# Fitting a minibinder to a bacterial carbonic anhydrase/acetyltransferase

A protein surface that mixes oily and charged side chains poses a double problem. A binder has to shield the nonpolar groups from water without burying the neighboring charges unpaired. The site studied here, on a bacterial carbonic anhydrase/acetyltransferase, was such a surface, with leucines, isoleucines and methionines lying among lysines and glutamates.

Target sequence: MNIHKTAFIHPLATAIGLVEMGPYSSLWPGTVVRADMNRIVLGKGVNIQDNSTLHTDSSRGITIGDYTLVGHNTMLHGCKIGRGCLIGIGSIVLDEAEIGDGAMITAGCMIRGGKKIPPGAMVIQKNGELKILEGKSKPILSVAGCLEYIALSDRFRKGIFGPFTLEEEIEFQNQAKTVLKEMGIPFKE

Starting binder, 64 residues: RRRSRKKRILRQAFAEYFDGDDEFEDEIDEELDGMDDDELDELFEQLLENPEAFNVAARRFFIR

The two are predicted to dock like this:
């Protein structure tokens, strides 16, 4: 394993094998990152939220770009996810799927193997059908969520629990704009 | 009538946030219809007094 010193692995999360975690990345309770057959690489500021599973086979690993939020109860298998993305709660992303930078996969989507989601797309699923809305993502929310989780991991180390204030939430969004500009990911202010 | 007016103003604000895309109209209506009076009042106050706070509230369409 190659885990950056600033990464946060909750004691109830499990990481096995060829795992790489960048600065300020985090794993949350019940998450399993099992890189036993291939490499799983998490970029800077990535969070993998509660009860998510990351796994591969021998032929393809997983890469997740900087400042991507992976929501609770997700299943990621052998896929490539770009920077500044959001993978909504309960979504499934299968082998050889590619999620472009800044794309947002809303809750409960099934991204079947080999699917290519354009950068900046908003993906919804209604009645079992994916709809890909090109250029409609809101990556400020994705990156702000990542910044919030970085702050949350610091609170966890200190044993501090409770809500973030509205002012703190606004500051996460303002910081997210700076991060997106530095990454060169387009967003609407 | 006051509740109805607040919903109309909020609906328009969310519609503008989504660039008027029809794909989100049902989600916007469903979210607003599910709010009690206290939730509507809080969200409406955020829109009027602190527009940046409105963007925080909009995340409910993606992480709930």
């Amino acid at each position: 394993m190659n885990i950056h010193k600033t990464a946060f692995i909750h004691p109830l999360a499990t990481a096995i094998g060829l795992v790489e975690m960048g600065p300020y990345s985090s794993l949350w309770p019940g998450t399993v990152v099992r890189a036993d057959m291939n490499r799983i690489v998490l970029g800077k500021g990535v969070n993998i939220q509660d009860n998510s599973t990351l796994h591969t086979d021998s032929s393809r690993g997983i890469t997740i770009g900087d400042y991507t939020l992976v929501g609770h109860n997700t299943m990621l298998h052998g896929c490539k996810i770009g920077r500044g993305c959001l993978i909504g709660i309960g979504s499934i992303v299968l082998d050889e799927a590619e999620i472009g930078d800044g794309a947002m996969i809303t809750a409960g989507c099934m991204i079947r193997g080999g699917k290519k989601i354009p950068p900046g797309a908003m993906v919804i699923q209604k009645n079992g059908e994916l709809k890909i809305l090109e250029g409609k993502s809101k990556p400020i929310l994705s990156v702000a969520g990542c910044l919030e989780y970085i702050a949350l991991s610091d609170r966890f180390r200190k044993g501090i629990f409770g809500p973030f204030t509205l002012e703190e939430e606004i500051e996460f969004q303002n910081q997210a704009k700076t991060v997106l500009k530095e990454m060169g990911i387009p967003f609407k202010e | 009538r006051r509740r109805s007016r607040k919903k109309r103003i909020l609906r328009q604000a969310f519609a503008e946030y989504f660039d008027g895309d029809d794909e989100f109209e049902d989600e916007i209506d469903e979210e607003l219809d599910g709010m009690d009076d206290d939730e509507l009042d809080e969200l409406f106050e955020q829109l009027l007094e602190n527009p940046e706070a409105f963007n925080v509230a909009a995340r409910r369409f993606f992480i709930r």

All structures and outcomes were computed rather than measured, and real binding may differ. Each variant was built on the best design so far, called the reference, and compared with it. Replacements were always in the binder.

## Helices 2 and 4 against the target's strands and helices

The first variant combined p.Asp22Glu and p.Glu27Phe in helix 2 with p.Asn55Ala and p.Arg60Lys in helix 4. The old residues had no assignable contacts, because the starting binder could not be placed reliably on the target. The replacements were expected to raise affinity greatly, and the variant became the reference.

Phe27 lay against the target's Thr106 and Ile124, Lys60 formed a salt bridge with its Glu169, and Ala55 grazed its Leu141 and Gln173. Glu22 made no lasting contact. An aromatic ring plausibly suited that largely nonpolar strand surface better than a carboxylate, although no single replacement could be credited.

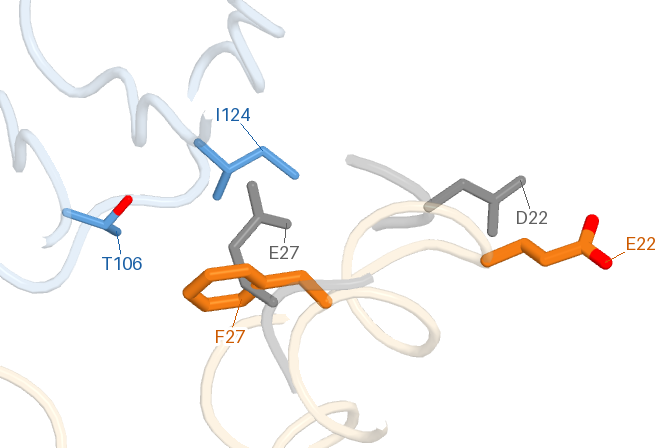
Replacements p.Glu27Phe and p.Asp22Glu with target Thr106 and Ile124, the old binder laid onto the new pose; old side chains are gray, new ones orange and target residues blue. Each close-up shows one of several predicted models, with close polar atoms joined by dashes; the text counts only contacts that most of the models share.

Next came p.Arg59Tyr and p.Phe62His, both in helix 4. Arg59 had rested on the target's Leu141 and Ala144, formed salt bridges with Glu148 and Glu169, and hydrogen-bonded to Gln173 and the Glu169 backbone. Phe62 had covered target Met104, Thr106 and Met122. The pair sharply weakened predicted binding and was dropped. No reliable pose remained, perhaps because tyrosine could not balance the glutamates' charge and histidine was too polar for the methionines.

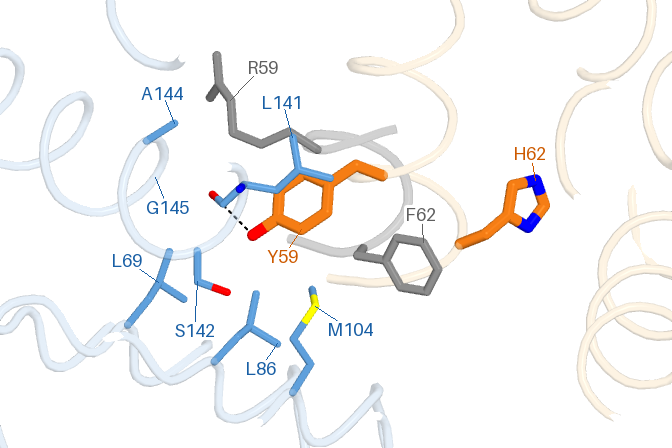
Replacements p.Arg59Tyr and p.Phe62His with target Leu86, Met104, Leu141 and Ala144.

Another variant carried p.Phe18Glu, p.Phe27Ser, p.Ala53Ser and p.Arg59Gln. Phe18, in helix 1, had touched the target's Met104, Met122, Lys138 and Leu141, and Ala53, in helix 4, its Leu166. Phe27 and Arg59 had held the contacts already described. The variant was predicted to bind far worse, with no settled placement, and the reference stood. Polar groups had displaced nonpolar ones in several places, while glutamine offered hydrogen bonds without arginine's charge; any of these could have contributed.

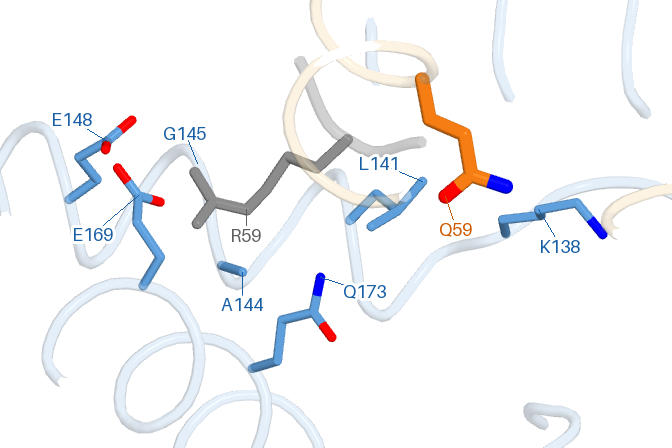
Replacement p.Arg59Gln with target Leu141, Glu148, Glu169 and Gln173.

The replacements p.Phe24Asn, p.Arg59Tyr, p.Lys60Glu and p.Phe62Tyr followed. Phe24, in helix 2, had leaned on the target's Met122 and Leu133, Arg59 and Lys60 had both paired with its Glu169, and Phe62 had sat on its methionines. In the model, the set strongly disfavored binding and was rejected. The binder lost its defined position, possibly because helix 4 now presented a negative charge to an acidic surface and Asn24 covered less nonpolar area.

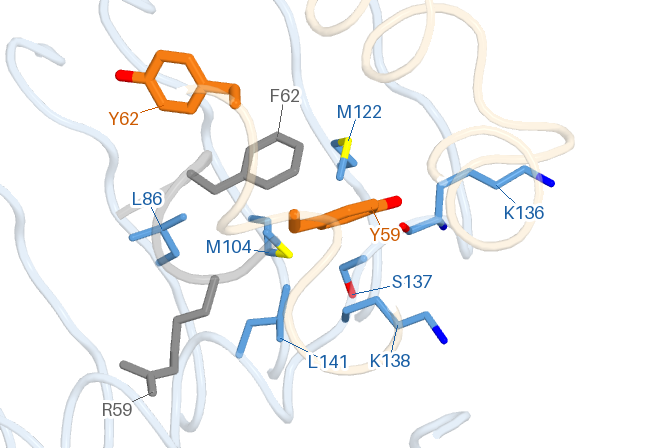
Replacements p.Arg59Tyr and p.Phe62Tyr with target Met104, Met122 and Leu141, the variant laid onto the earlier design's pose.

## Helix 4 and the surface around target Leu141 and Ile170

Within helix 4, p.Glu52Asp shortened a side chain that had touched the target's Ile170, and p.Ala58Val enlarged one that had only brushed its Leu141. Together they were expected to raise affinity, and this variant became the reference.

Asp52 and Val58 kept essentially the same contacts. Nearby, however, Arg59 gained packing against target Gln173, and Lys60 gained a salt bridge with target Glu148. A small adjustment in how the helix sat may have been responsible, though neither replacement was tested alone.

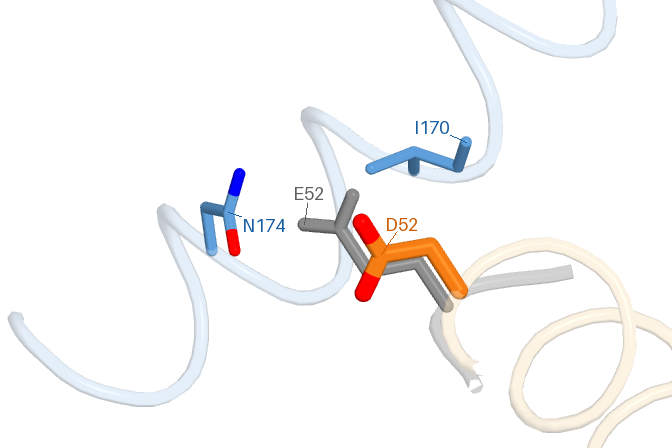
Replacement p.Glu52Asp with target Ile170 and Asn174.

The next variant joined p.Tyr17Thr and p.Phe18Leu to p.Val58Phe and p.Arg59Met. Tyr17, in helix 1, had lain against the target's Lys138 and Leu141, with a backbone hydrogen bond to Lys138. Phe18 had touched that lysine and the methionines, Val58 had skimmed Leu141, and Arg59 had engaged the glutamates. Modelled binding weakened severely, no dependable pose emerged, and the variant was set aside. Methionine could mimic arginine's long stem but not its charged tip, and the smaller helix 1 residues may also have covered the target less well.

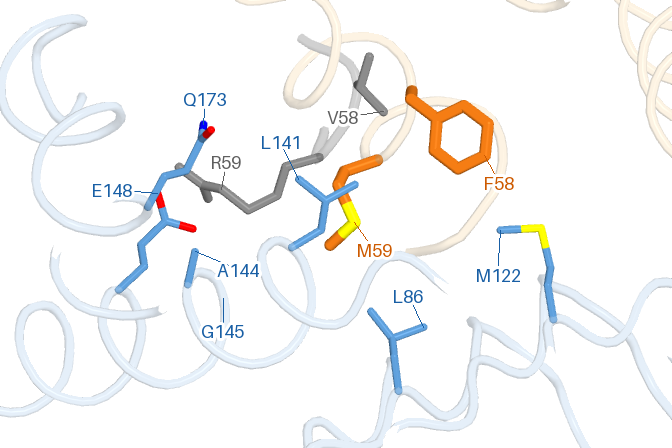
Replacements p.Arg59Met and p.Val58Phe with target Leu141, Ala144, Glu148 and Gln173.

Then p.Glu23Leu and p.Glu30Arg, in helix 2, were combined with p.Val56Ala and p.Phe62Tyr. On the target, Glu23 had touched Leu133, Glu30 had paired with Lys126, Val56 had nestled against Leu166, Glu169 and Ile170, and Phe62 had covered Met104, Thr106 and Met122. These changes were predicted to make the binder much worse, leaving it without a clear pose, and were discarded. Possible causes included repulsion between Arg30 and the lysine, a gap at position 56 and a poorly accommodated hydroxyl on Tyr62.

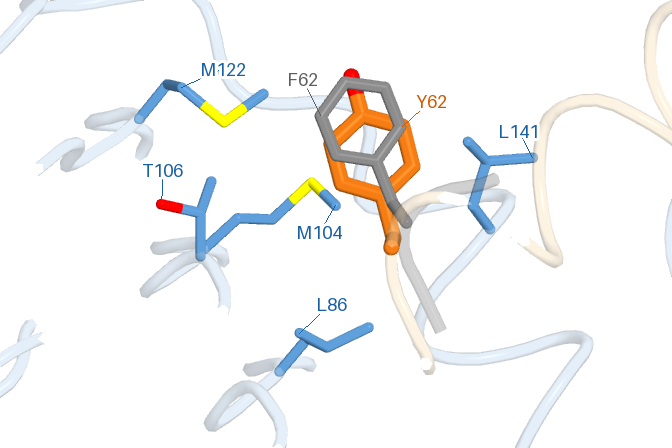
Replacement p.Phe62Tyr with target Leu86, Met104, Thr106 and Met122.

## The loop after helix 1 and the helices around it

The pair p.Asp21Glu and p.Asp26Phe altered a loop residue with no persistent target contact and a helix 2 residue that had just reached the target's Lys126. It was computed to disfavor binding strongly and was not kept.

Here a pose survived. Glu21 touched target Leu133, while Phe26 found no steady partner. Binder Phe62 gained contact with Leu86 and Leu141, and binder Asp19 exchanged its backbone hydrogen bond to Lys136 for a salt bridge with Lys138. Phe27, however, came away from target Thr106 and Ile124, a loss that may have outweighed the gains.

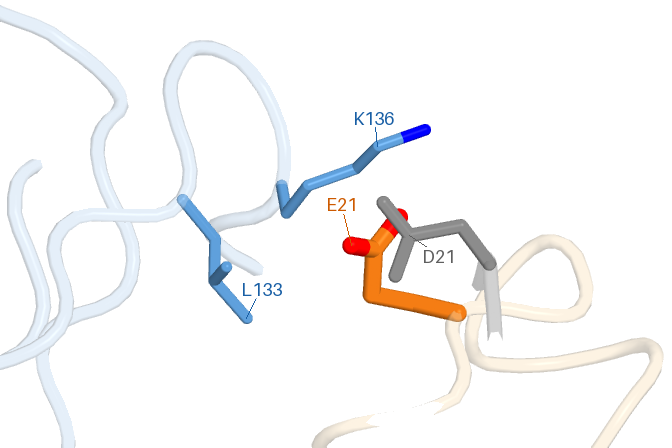
Replacement p.Asp21Glu with target Leu133 and Lys136.

A further variant contained p.Tyr17Arg, p.Asp21Ala, p.Ala55Gly and p.Arg59Lys. Tyr17 had adjoined the target's Lys138 and Leu141, Asp21 had been free, Ala55 had lightly touched Leu141 and Gln173, and Arg59 had bridged Glu148 and Glu169. The set was expected to lower affinity greatly, gave no trustworthy placement and was dropped. Lysine preserved the charge at position 59 but lacked arginine's broad hydrogen-bonding tip. Equally, Arg17 may have repelled Lys138, or glycine may have loosened helix 4.

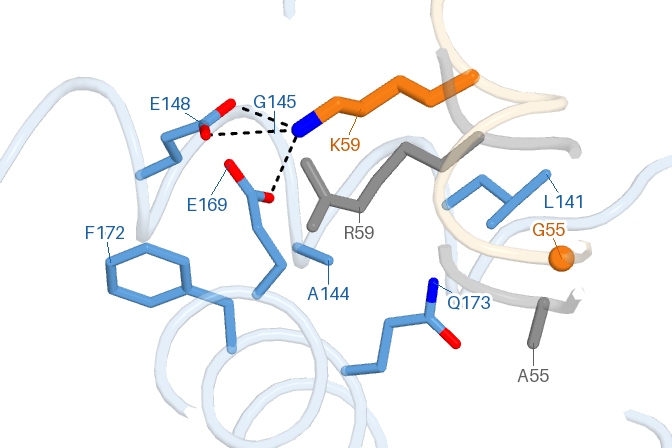
Replacements p.Arg59Lys and p.Ala55Gly with target Leu141, Glu148, Glu169 and Gln173.

The replacements p.Glu30Leu, p.Asp52Ala, p.Val56Ala and p.Val58Ile came next. Glu30 had paired with target Lys126, Asp52 and Val56 had shared Ile170, and Val58 had sat at the edge of Leu141. Predicted binding fell steeply, the pose became uncertain, and the reference was retained. Trimming positions 52 and 56 together probably left less to cover the target's helix, and Leu30 could not form a salt bridge.

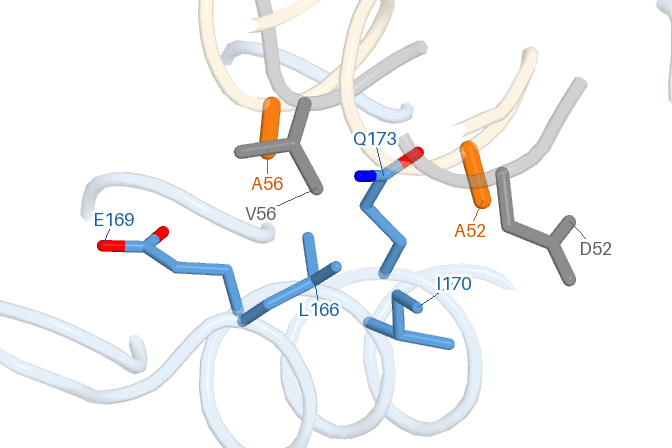
Replacements p.Val56Ala and p.Asp52Ala with target Leu166, Glu169 and Ile170.

Another variant brought together p.Phe18Tyr, p.Asp19Glu, p.Val56Thr and p.Val58Ser. Phe18 had lain on the target's methionines and Lys138, Asp19 had made its backbone hydrogen bond to Lys136, and the valines had faced Leu166, Ile170 and Leu141. The variant was modelled as binding far worse, could not be placed reliably and was rejected. Although the changes looked modest, they introduced several hydroxyls at nonpolar contacts, where shedding water is likely to be costly.

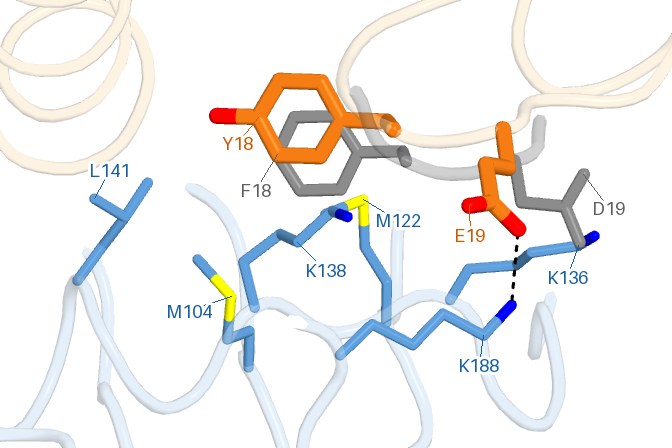
Replacements p.Phe18Tyr and p.Asp19Glu with target Met104, Met122, Lys136 and Lys138.

Then came p.Asp26Leu, p.Glu30Phe, p.Asp52Asn and p.Arg59Leu. Asp26 and Glu30 had faced the target's Lys126, Asp52 had touched its Ile170, and Arg59 had paired with its glutamates. The prediction heavily disfavored binding, with no defined pose, so the reference stayed. Every replacement removed a charge, which suggested that extra nonpolar surface could not make up for lost ion pairs.

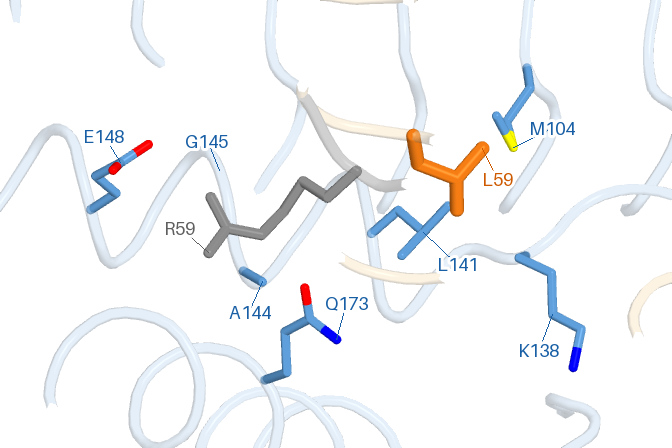
Replacement p.Arg59Leu with target Leu141, Ala144, Glu148 and Gln173, the variant laid onto the earlier design's pose.

The set p.Phe18Tyr, p.Asp19Tyr, p.Glu23Met and p.Phe24Thr flanked the loop. Phe18 and Phe24 had shared target Met122, Glu23 and Phe24 had shared Leu133, and Asp19 had bonded to Lys136. It was expected to lower affinity substantially and was not carried forward. No reliable pose was found, perhaps because both phenylalanines on Met122 had given way to more polar residues.

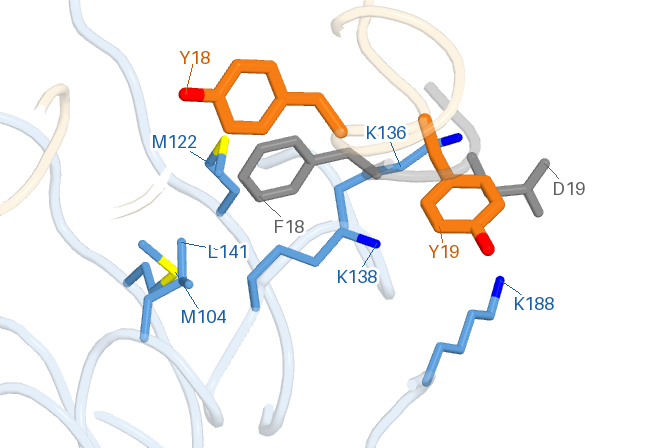
Replacements p.Phe18Tyr and p.Asp19Tyr with target Met104, Met122, Lys136 and Lys138.

## The rim and outer faces of the binder

The replacements p.Arg1Met at the amino terminus, p.Ala15Gly in helix 1, p.Asp21Pro in the loop and p.Gln46Gly in helix 3 all involved residues without lasting target contact. They improved predicted binding, and the variant became the reference.

Only Pro21 reached the target, resting on Leu133. Meanwhile, binder Tyr17 left Leu141, Arg59 lost its packing on Gln173, and Lys60 lost its salt bridge with Glu148. Proline may have stiffened the loop, but the contacts alone did not explain the gain, especially as Glu21 had also touched Leu133.

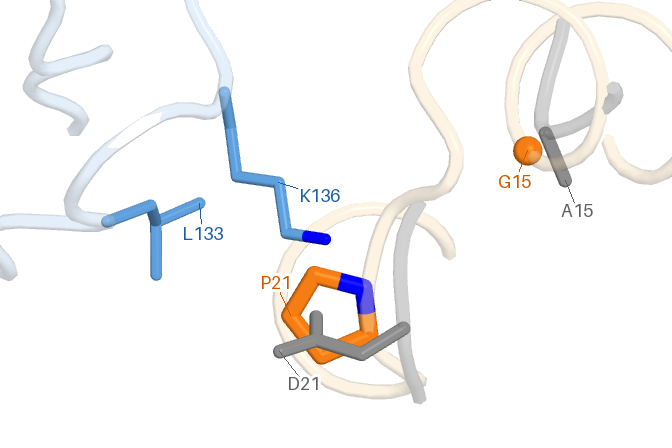
Replacements p.Asp21Pro and p.Ala15Gly with target Leu133 and Lys136.

The pair p.Lys7Leu, in helix 1, and p.Asp33Ser, in helix 2, likewise changed residues with no steady target partner. The resulting design was predicted to bind much worse and was dropped. Neither new residue engaged the target. Binder Asp26 gained a salt bridge with Lys126, but Arg59 lost its hydrogen bonds to Gln173 and the Glu169 backbone. That loss may have mattered, though how the replacements brought it about was unclear.

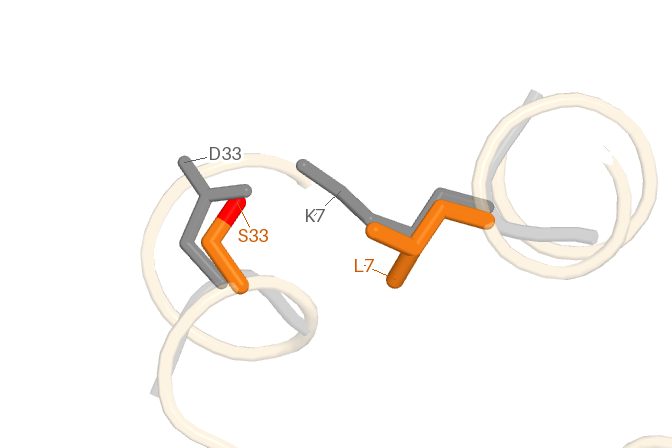
Replacements p.Lys7Leu and p.Asp33Ser, with no target residue close enough to be drawn.

## What this target wants from a binder

The best design carried p.Arg1Met, p.Ala15Gly, p.Asp21Pro, p.Asp22Glu, p.Glu27Phe, p.Gln46Gly, p.Glu52Asp, p.Asn55Ala, p.Ala58Val and p.Arg60Lys. It had a confidently modelled interface and was predicted to bind far better than the start.

Best design: MRRSRKKRILRQAFGEYFDGPEEFEDFIDEELDGMDDDELDELFEGLLENPDAFAVAVRKFFIR

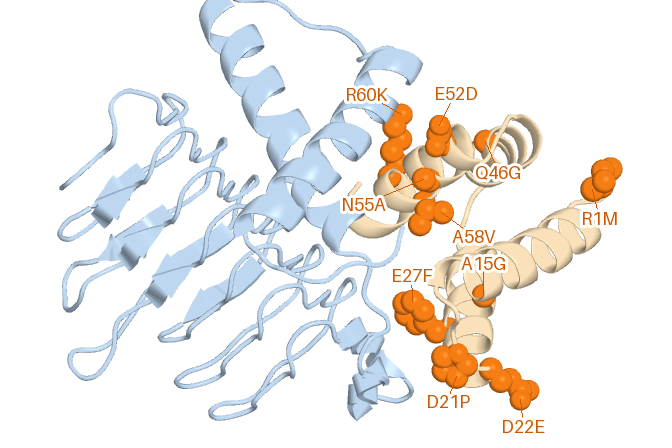
The whole final complex, with the target pale blue, the binder pale orange and side chains that differ from the start as orange spheres.

Because replacements always came in groups, preferences at single positions remained inferences. The predictions favored phenylalanines at binder positions 18, 24, 27 and 62, covering the target's Met104, Thr106, Met122, Ile124 and Leu133. Binder Ile63 extended this nonpolar cover to Leu69 and Leu86, while Asp52, Ala53 and Val56 fitted against Leu166 and Ile170.

For the target's acidic patch, the predictions favored arginine at position 59, its stem on Leu141 and Ala144 and its tip among Glu148, Glu169 and Gln173, with a positive charge beside it at position 60. At the rim, binder Tyr17 and Asp19 met the target's Lys138 and Lys136, and Pro21 and Glu23 lay on its Leu133.

The predictions argued against substituting Arg59, even with lysine, against making the phenylalanines or Val56 smaller or more polar, and against placing like charges opposite each other. They also favored caution away from the interface, where changes moved predicted binding in both directions.